# Mutations in a minibinder against a glyoxalase-like protein

The target was a glyoxalase-like domain-containing protein from Actinomycetes, or possibly one domain of it. Its binding site consisted of β-strands and adjoining loops that carried aromatic, aliphatic and charged side chains.

Target sequence: MVRGSRLDQVCVDVPASAFDGEVAFWSTLLDGWESRPGSRAEFHVVEPPPGLPVRLLLQRLDEERPASAHLDLACADVPATRARHEEFGAAFVAAFPGWTAMRDPAGGTYCLTTRAPATGGRRG

Starting sequence of the 68-residue minibinder: MRESIDEAEAIGERVFAAHADPEDARLRFAAEIDALRERYPDLATDAVNYIMAKEARRNYGLPGFNPD

Predicted structure:
């Protein structure tokens, strides 16, 4: 049984021409969330109020391709989580530093990560 | 100047475009970056990881990740 894996964030991947509008859209509609730039210029973070475990991340793309979103799962043991997911029909794509790309059975891309927040309070 | 970053970007563009399998491309890129670090020991890991994520999105439609 794989433990310590949880939904950590949803990342919306947005073409540059639409990025500012998408930030404004989610910042407005997620009332009570804190909108702020990420540590890198291509990211914007919309942090949940205390007690909610999932944050929204927006990524500005360099290319004009259709917007999409993917799930990031925070994992205590990425290799074990990967193996368990593969038993249930997921496909491994690549194991980048800090994130492992997977495809679910429907072909959707999601990531297994080792992200640890700097402090508590942004999740439950 | 950021000559090391420019060289790393060129490696990424070439390697990821030349290899259809994302894990194979990742491993080959990492090996070339290791060699580049012999000339540029201060090449920032964050810059390398950003290039890798950019090329994965460009060539395979894979998502990026910001650990912050």
């Amino acid at each position: 049984m794989v433990r310590g894996s949880r939904l950590d964030q949803v990342c919306v991947d947005v073409p540059a021409s639409a990025f500012d509008g998408e930030v404004a859209f989610w910042s407005t509609l997620l009332d009570g969330w804190e909108s702020r730039p990420g540590s890198r210029a291509e990211f914007h973070v919309v942090e949940p109020p205390p007690g909610l475990p999932v944050r929204l991340l927006l990524q500005r793309l360099d290319e004009e391709r259709p917007a999409s979103a993917h799930l990031d799962l925070a994992c205590a043991d990425v290799p074990a989580t990967r193996a368990r997911h593969e038993e249930f029909g997921a496909a491994f794509v690549a194991a980048f530093p800090g994130w492992t790309a997977m495809r679910d059975p429907a072909g959707g891309t999601y990531c297994l990560t080792t992200r640890a927040p700097a402090t508590g309070g942004r999740r439950g | 100047m950021r000559e090391s970053i420019d060289e790393a970007e060129a490696i990424g563009e070439r390697v990821f475009a030349a290899h259809a399998d994302p894990e194979d491309a990742r491993l080959r890129f990492a090996a070339e970056i290791d060699a580049l670090r012999e000339r540029y020991p201060d090449l920032a890991t964050d810059a390398v990881n950003y290039i890798m994520a950019k090329e994965a999105r460009r060539n395979y439609g894979l998502p990026g990740f910001n650990p912050d």

All structures and outcomes were computed rather than measured, so every effect on binding is a prediction.

In the starting model, the binder's second and third helices lay against the target segment from Phe92 to Trp99. Its C-terminal loop ran across target residues that included Phe43, His70 and Asp72. Each design was made from the best design so far and compared with it.

## Arginine 26 to glycine and tyrosine 50 to alanine

The variant with arginine 26 to glycine and tyrosine 50 to alanine was expected to bind far less tightly than the starting design. In the binder's second helix, Arg26 had hydrogen-bonded to the backbone of target Ala95 and rested against Ala95 and Phe96. In the third, Tyr50 had contacted target Arg40. The variant could not be placed reliably on the target. Both mutations removed large contacting side chains, and glycine tends to destabilize helices, but their effects could not be separated.

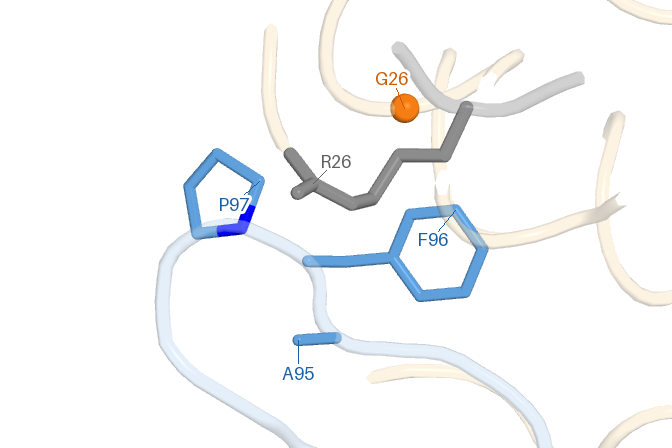
Arginine 26 to glycine, with the old side chain in gray, the new residue in orange and target Ala95, Phe96 and Pro97 in blue. The close-ups each come from a single predicted structure, whose polar contacts are dashed; some don't hold up in repeat predictions, and the text doesn't count them.

## Glutamate 23 to phenylalanine and arginine 57 to lysine

Mutating glutamate 23 to phenylalanine and arginine 57 to lysine severely compromised predicted affinity. Binder Glu23 had lain against target Phe92 and Ala94 and hydrogen-bonded to the Ala95 backbone, while binder Arg57 had hydrogen-bonded to target Gln59. No dependable arrangement of the complex emerged. Phenylalanine lacks a polar group and lysine has less reach than arginine, so either bond may have been lost.

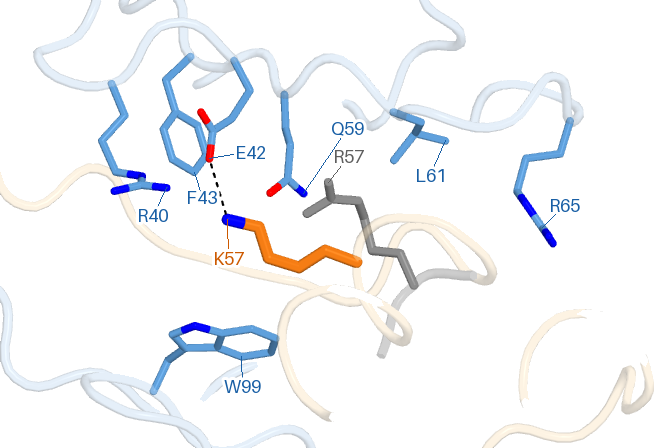
Arginine 57 to lysine, with target residues including Gln59, Leu61 and Trp99.

## Arginine 26 to alanine and arginine 58 to tyrosine

When binding was assessed for arginine 26 to alanine with arginine 58 to tyrosine, it was predicted to be weaker than in the starting design. Binder Arg58, in the third helix, had only grazed target Glu63, and the variant's contacts were uncertain. Loss of the binder's Arg26 contacts with target Ala95 and Phe96 seemed the likelier cause, although neither mutation was tested alone.

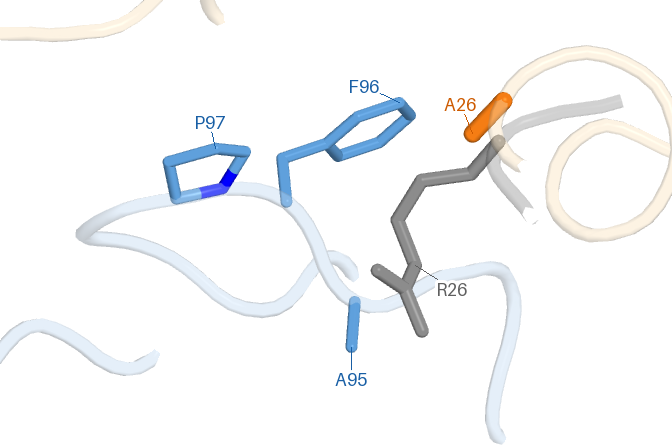
Arginine 26 to alanine, beside target Ala95, Phe96 and Pro97.

## Methionine 52 to tyrosine

Owing to the mutation of methionine 52 to tyrosine, the modeled complex weakened. Met52, in the binder's third helix, had nestled against target Phe96 and Pro97. The tyrosine could not be located with confidence, but its rigid ring may have fitted this nonpolar surface less well than the flexible methionine.

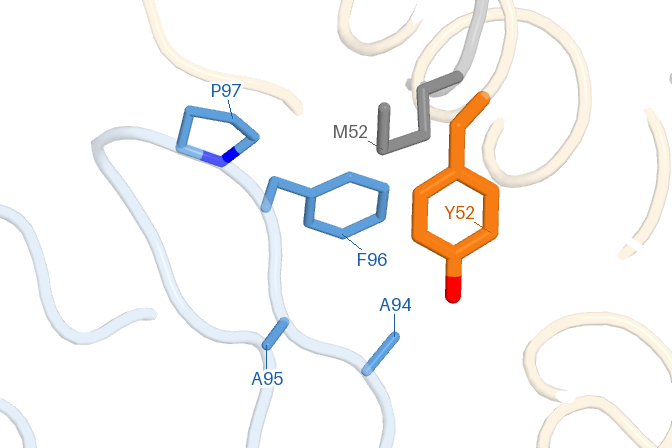
Methionine 52 to tyrosine, with target Ala94 through Pro97.

## Glutamate 23 to phenylalanine and arginine 26 to histidine

The predicted effect on affinity of glutamate 23 to phenylalanine with arginine 26 to histidine was strongly detrimental. Both original binder residues had hydrogen-bonded to the backbone of target Ala95. The variant's binding position was unresolved. Plausibly, neither a nonpolar ring nor the shorter histidine could reproduce those bonds.

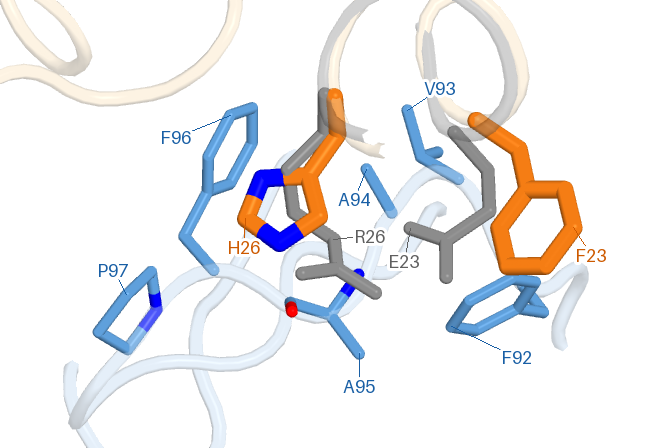
Glutamate 23 to phenylalanine and arginine 26 to histidine, laid onto the earlier design's pose beside target Phe92 through Pro97.

## Leucine 62 to arginine

Leucine 62 to arginine was modeled next and appeared to impair binding greatly. Leu62, in the binder's loop, had covered target Val93, Phe96 and Ala101. The model gave no trustworthy new contacts, but burying a charge on this hydrophobic patch would probably have been costly.

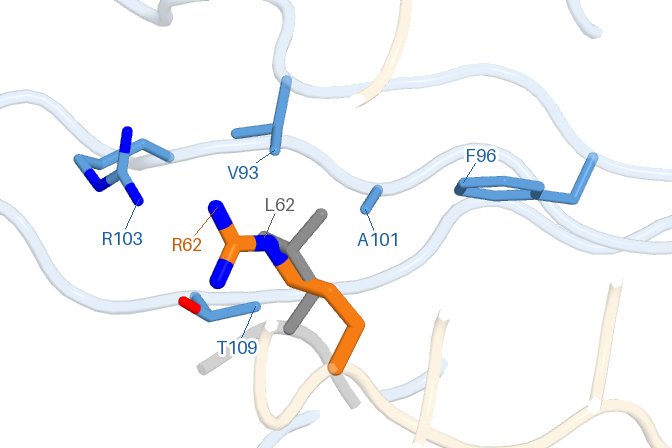
Leucine 62 to arginine, with target residues including Val93, Phe96, Ala101 and Arg103.

## Glutamate 23 to arginine and aspartate 68 to tyrosine

The variant with glutamate 23 to arginine and aspartate 68 to tyrosine was expected to bind far less tightly than the starting design, which remained the best design so far. Binder Asp68 had hydrogen-bonded to target Ser39 and, through its own backbone, to target Arg55. The variant had no well-defined position on the target. The bulky terminal ring, the charge reversal beside target Ala95, or both could have been responsible.

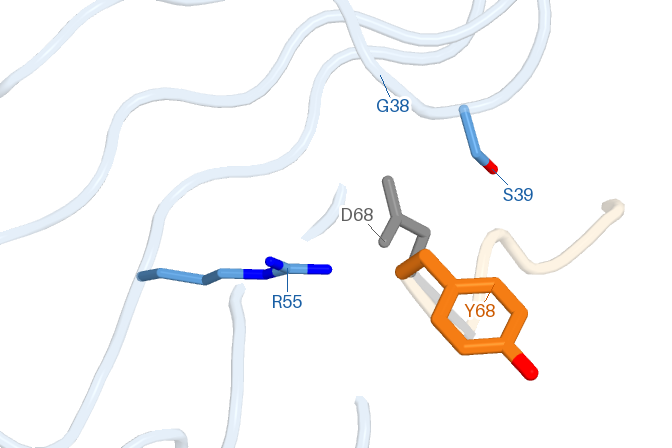
Aspartate 68 to tyrosine, near target Gly38, Ser39 and Arg55.

## Proline 63 to isoleucine

Mutating proline 63 to isoleucine boosted predicted affinity, and this became the best design so far. In the binder's loop, Pro63 had contacted target His70, Thr109 and Cys111. Ile63 lay against target Asp13, Leu61 and His70, and its backbone hydrogen-bonded to His70. Replacing proline frees a backbone amide and relaxes the chain's geometry, which may have let the loop settle better.

Elsewhere, binder Asp46 gained a salt bridge with target Arg40, and binder Tyr50 a hydrogen bond to target Asp62. Binder Arg57 shifted its packing from target Gln59 to Leu61, while binder Phe16 and Phe65 lost contact with target Phe96 and Trp99, respectively.

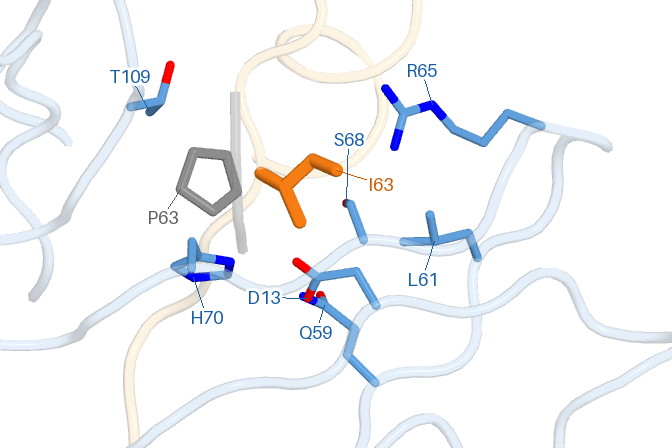
Proline 63 to isoleucine, with target residues including Asp13, Leu61 and His70.

## Asparagine 66 to lysine

When binding was assessed for asparagine 66 to lysine, it was predicted to be about as strong as in the best design so far, and the design was not retained. Binder Asn66 had only brushed target Pro97 and Trp99. Lys66 formed a salt bridge with target Asp72, hydrogen-bonded to His70 and touched Cys111. Among other shifts, binder Arg57 gained a salt bridge with target Asp62 as binder Tyr50 lost its bond to that residue. The contacts did not explain why the added interactions brought no net gain.

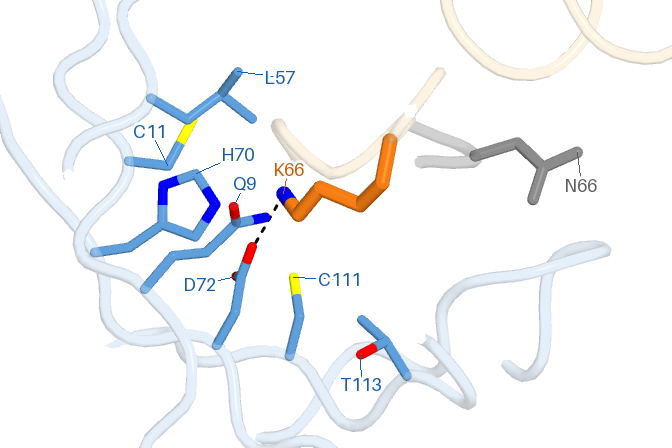
Asparagine 66 to lysine, with target residues including His70, Asp72 and Cys111.

## Phenylalanine 65 to arginine and asparagine 66 to lysine

Owing to phenylalanine 65 to arginine together with asparagine 66 to lysine, the modeled complex strengthened greatly, and both mutations were carried forward with Ile63. Binder Phe65 had rested on target Phe43. Its replacement formed a salt bridge with target Glu42, although it also lay against the like-charged target Arg40. Binder Lys66 again bonded to target His70 and Asp72, and contacted Trp99, Cys111 and Thr113. Binder Pro67 moved from target Gly98 onto Phe43 and Leu57.

Because the lysine alone had made little difference, the gain appeared to require the arginine, perhaps partly because it left target Phe43 free for the proline. The arginine was not tested without the lysine.

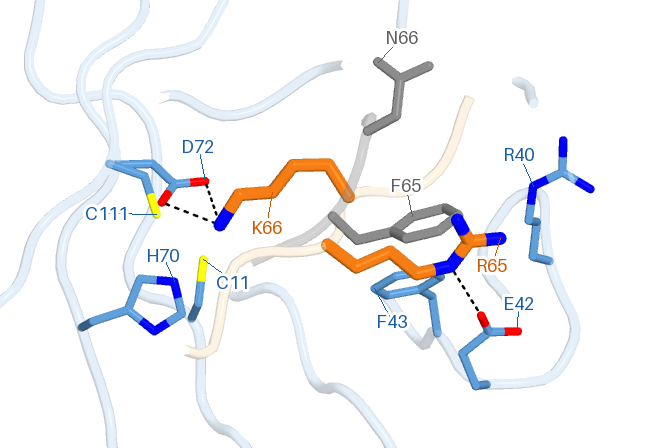
Phenylalanine 65 to arginine and asparagine 66 to lysine, with target residues including Arg40, Glu42, Phe43, His70 and Asp72.

## Arginine 26 to phenylalanine

The predicted effect on affinity of arginine 26 to phenylalanine was strongly detrimental. This single mutation isolated the binder residue that had bonded to the target Ala95 backbone and leaned on Phe96. The variant could not be positioned reliably. A phenyl ring can pack but cannot donate that hydrogen bond, which suggested that arginine's polar tip and reach mattered, consistent with the losses in designs carrying glycine, alanine or histidine here.

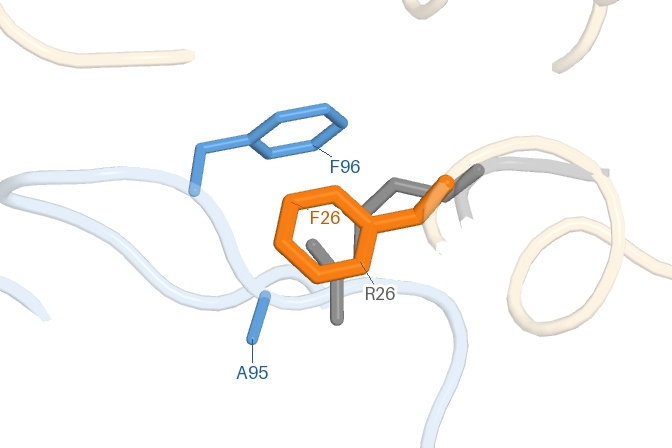
Arginine 26 to phenylalanine, beside target Ala95 and Phe96.

## Aspartate 68 to leucine

Aspartate 68 to leucine was modeled and appeared to leave binding essentially unaffected, so aspartate was kept. Binder Asp68 had by now formed a salt bridge with target Arg40. Leucine replaced this with packing against Arg40 and preserved the bond from its own backbone to target Ser39, while binder Leu62 regained contact with target Phe96. The added packing may have offset the lost charge pair.

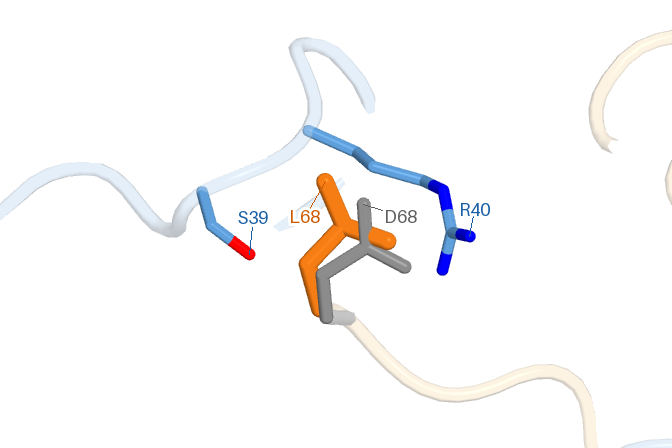
Aspartate 68 to leucine, beside target Ser39 and Arg40.

## Arginine 65 to histidine

The arginine 65 to histidine variant was expected to bind less tightly than the best design so far. Binder His65 settled on target Phe43 and Leu57, giving up the salt bridge with Glu42. Among other changes, binder Pro67 picked up contacts with target Gly98, Thr113 and Arg115, and binder Ile63 lost its backbone bond to target His70. Like phenylalanine, the mostly neutral histidine seemed to support a less favorable loop arrangement than arginine.

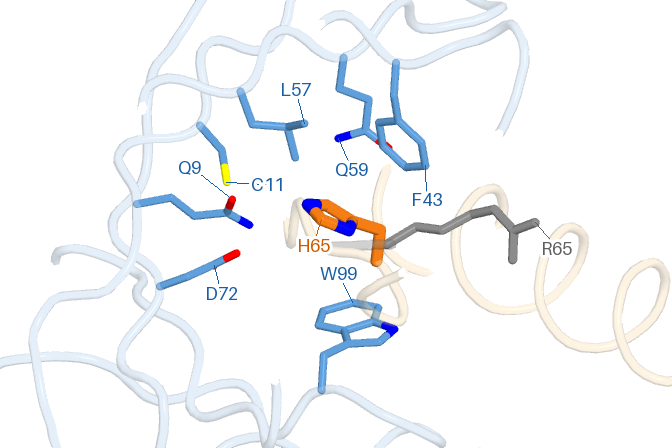
Arginine 65 to histidine, with target residues including Phe43 and Leu57.

## Arginine 57 to glutamine and isoleucine 63 to glutamate

Mutating arginine 57 to glutamine and isoleucine 63 to glutamate severely compromised predicted affinity. At binder position 57, a salt bridge with target Glu63 gave way to hydrogen bonds with the backbone of target Asp62 and Glu63. At binder position 63, glutamate gained a salt bridge with target Arg65 but sat close to the like-charged target Asp13, and its backbone bond switched from target His70 to Gln59. Repulsion and the lost interactions were plausible causes, but neither mutation could be singled out.

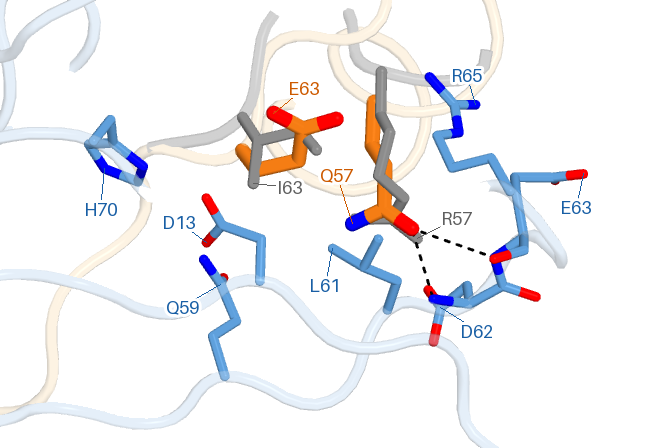
Arginine 57 to glutamine and isoleucine 63 to glutamate, with target residues including Asp13, Leu61, Glu63 and Arg65.

## Proline 67 to tryptophan

When binding was assessed for proline 67 to tryptophan, it was predicted to be weaker than in the best design so far. Binder Trp67 kept the proline's contacts with target Phe43 and Leu57 and added Arg115. However, the neighboring Lys66 lost its bonds to target His70 and Asp72, suggesting that the large ring had pulled the loop out of position.

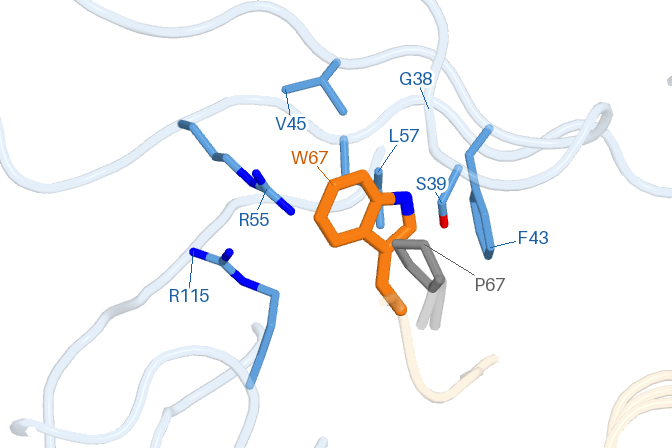
Proline 67 to tryptophan, with target residues including Phe43, Leu57 and Arg115.

## Glycine 64 to proline

Owing to the mutation of glycine 64 to proline, the modeled complex weakened greatly. Binder Gly64 had made only marginal contact with target His70, Trp99 and Cys111, and the variant's placement was uncertain. The loop may have needed backbone angles, or a close approach to the target, that proline could not provide.

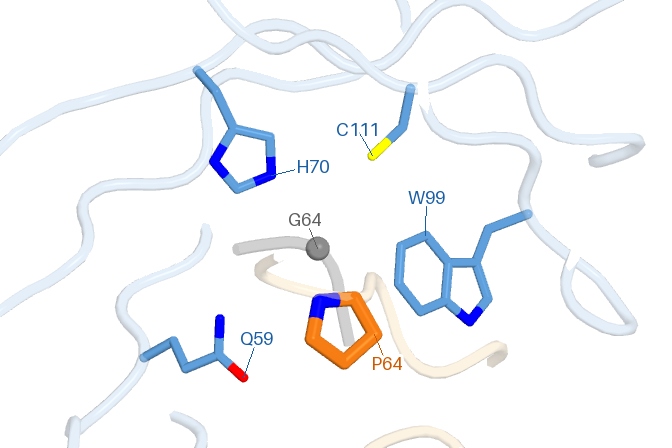
Glycine 64 to proline, with target Gln59, His70, Trp99 and Cys111.

## The final design and the target's preferences

The best design overall combined proline 63 to isoleucine, phenylalanine 65 to arginine and asparagine 66 to lysine. It was predicted to bind far better than the starting design, and its interface was modeled with confidence.

Final sequence: MRESIDEAEAIGERVFAAHADPEDARLRFAAEIDALRERYPDLATDAVNYIMAKEARRNYGLIGRKPD

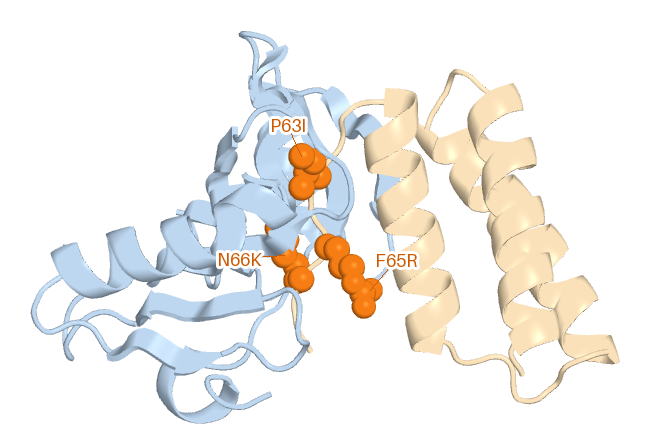
The whole final complex, with the target in pale blue, the binder in pale orange and the side chains that differ from the start as orange spheres.

In the binder's helices, the predictions favored keeping Arg26 to hydrogen-bond with the target Ala95 backbone and the flexible, nonpolar Met52 against target Phe96 and Pro97. Binder Glu23 also bonded to that backbone, although it was only ever mutated alongside another residue.

In the binder's loop, they favored aliphatic side chains at positions 62 and 63, facing target Val93 and Leu61 respectively, followed by glycine at 64. Long, positively charged side chains together at 65 and 66 matched target Glu42 and Asp72, and a compact proline at 67 suited target Phe43 and Leu57. Position 68 accepted either aspartate or leucine.

The predictions disfavored phenylalanine at binder position 26, tyrosine at 52, arginine at 62, proline at 64, histidine at 65 and tryptophan at 67. Less certainly, they also argued against a negative charge at position 63, next to target Asp13.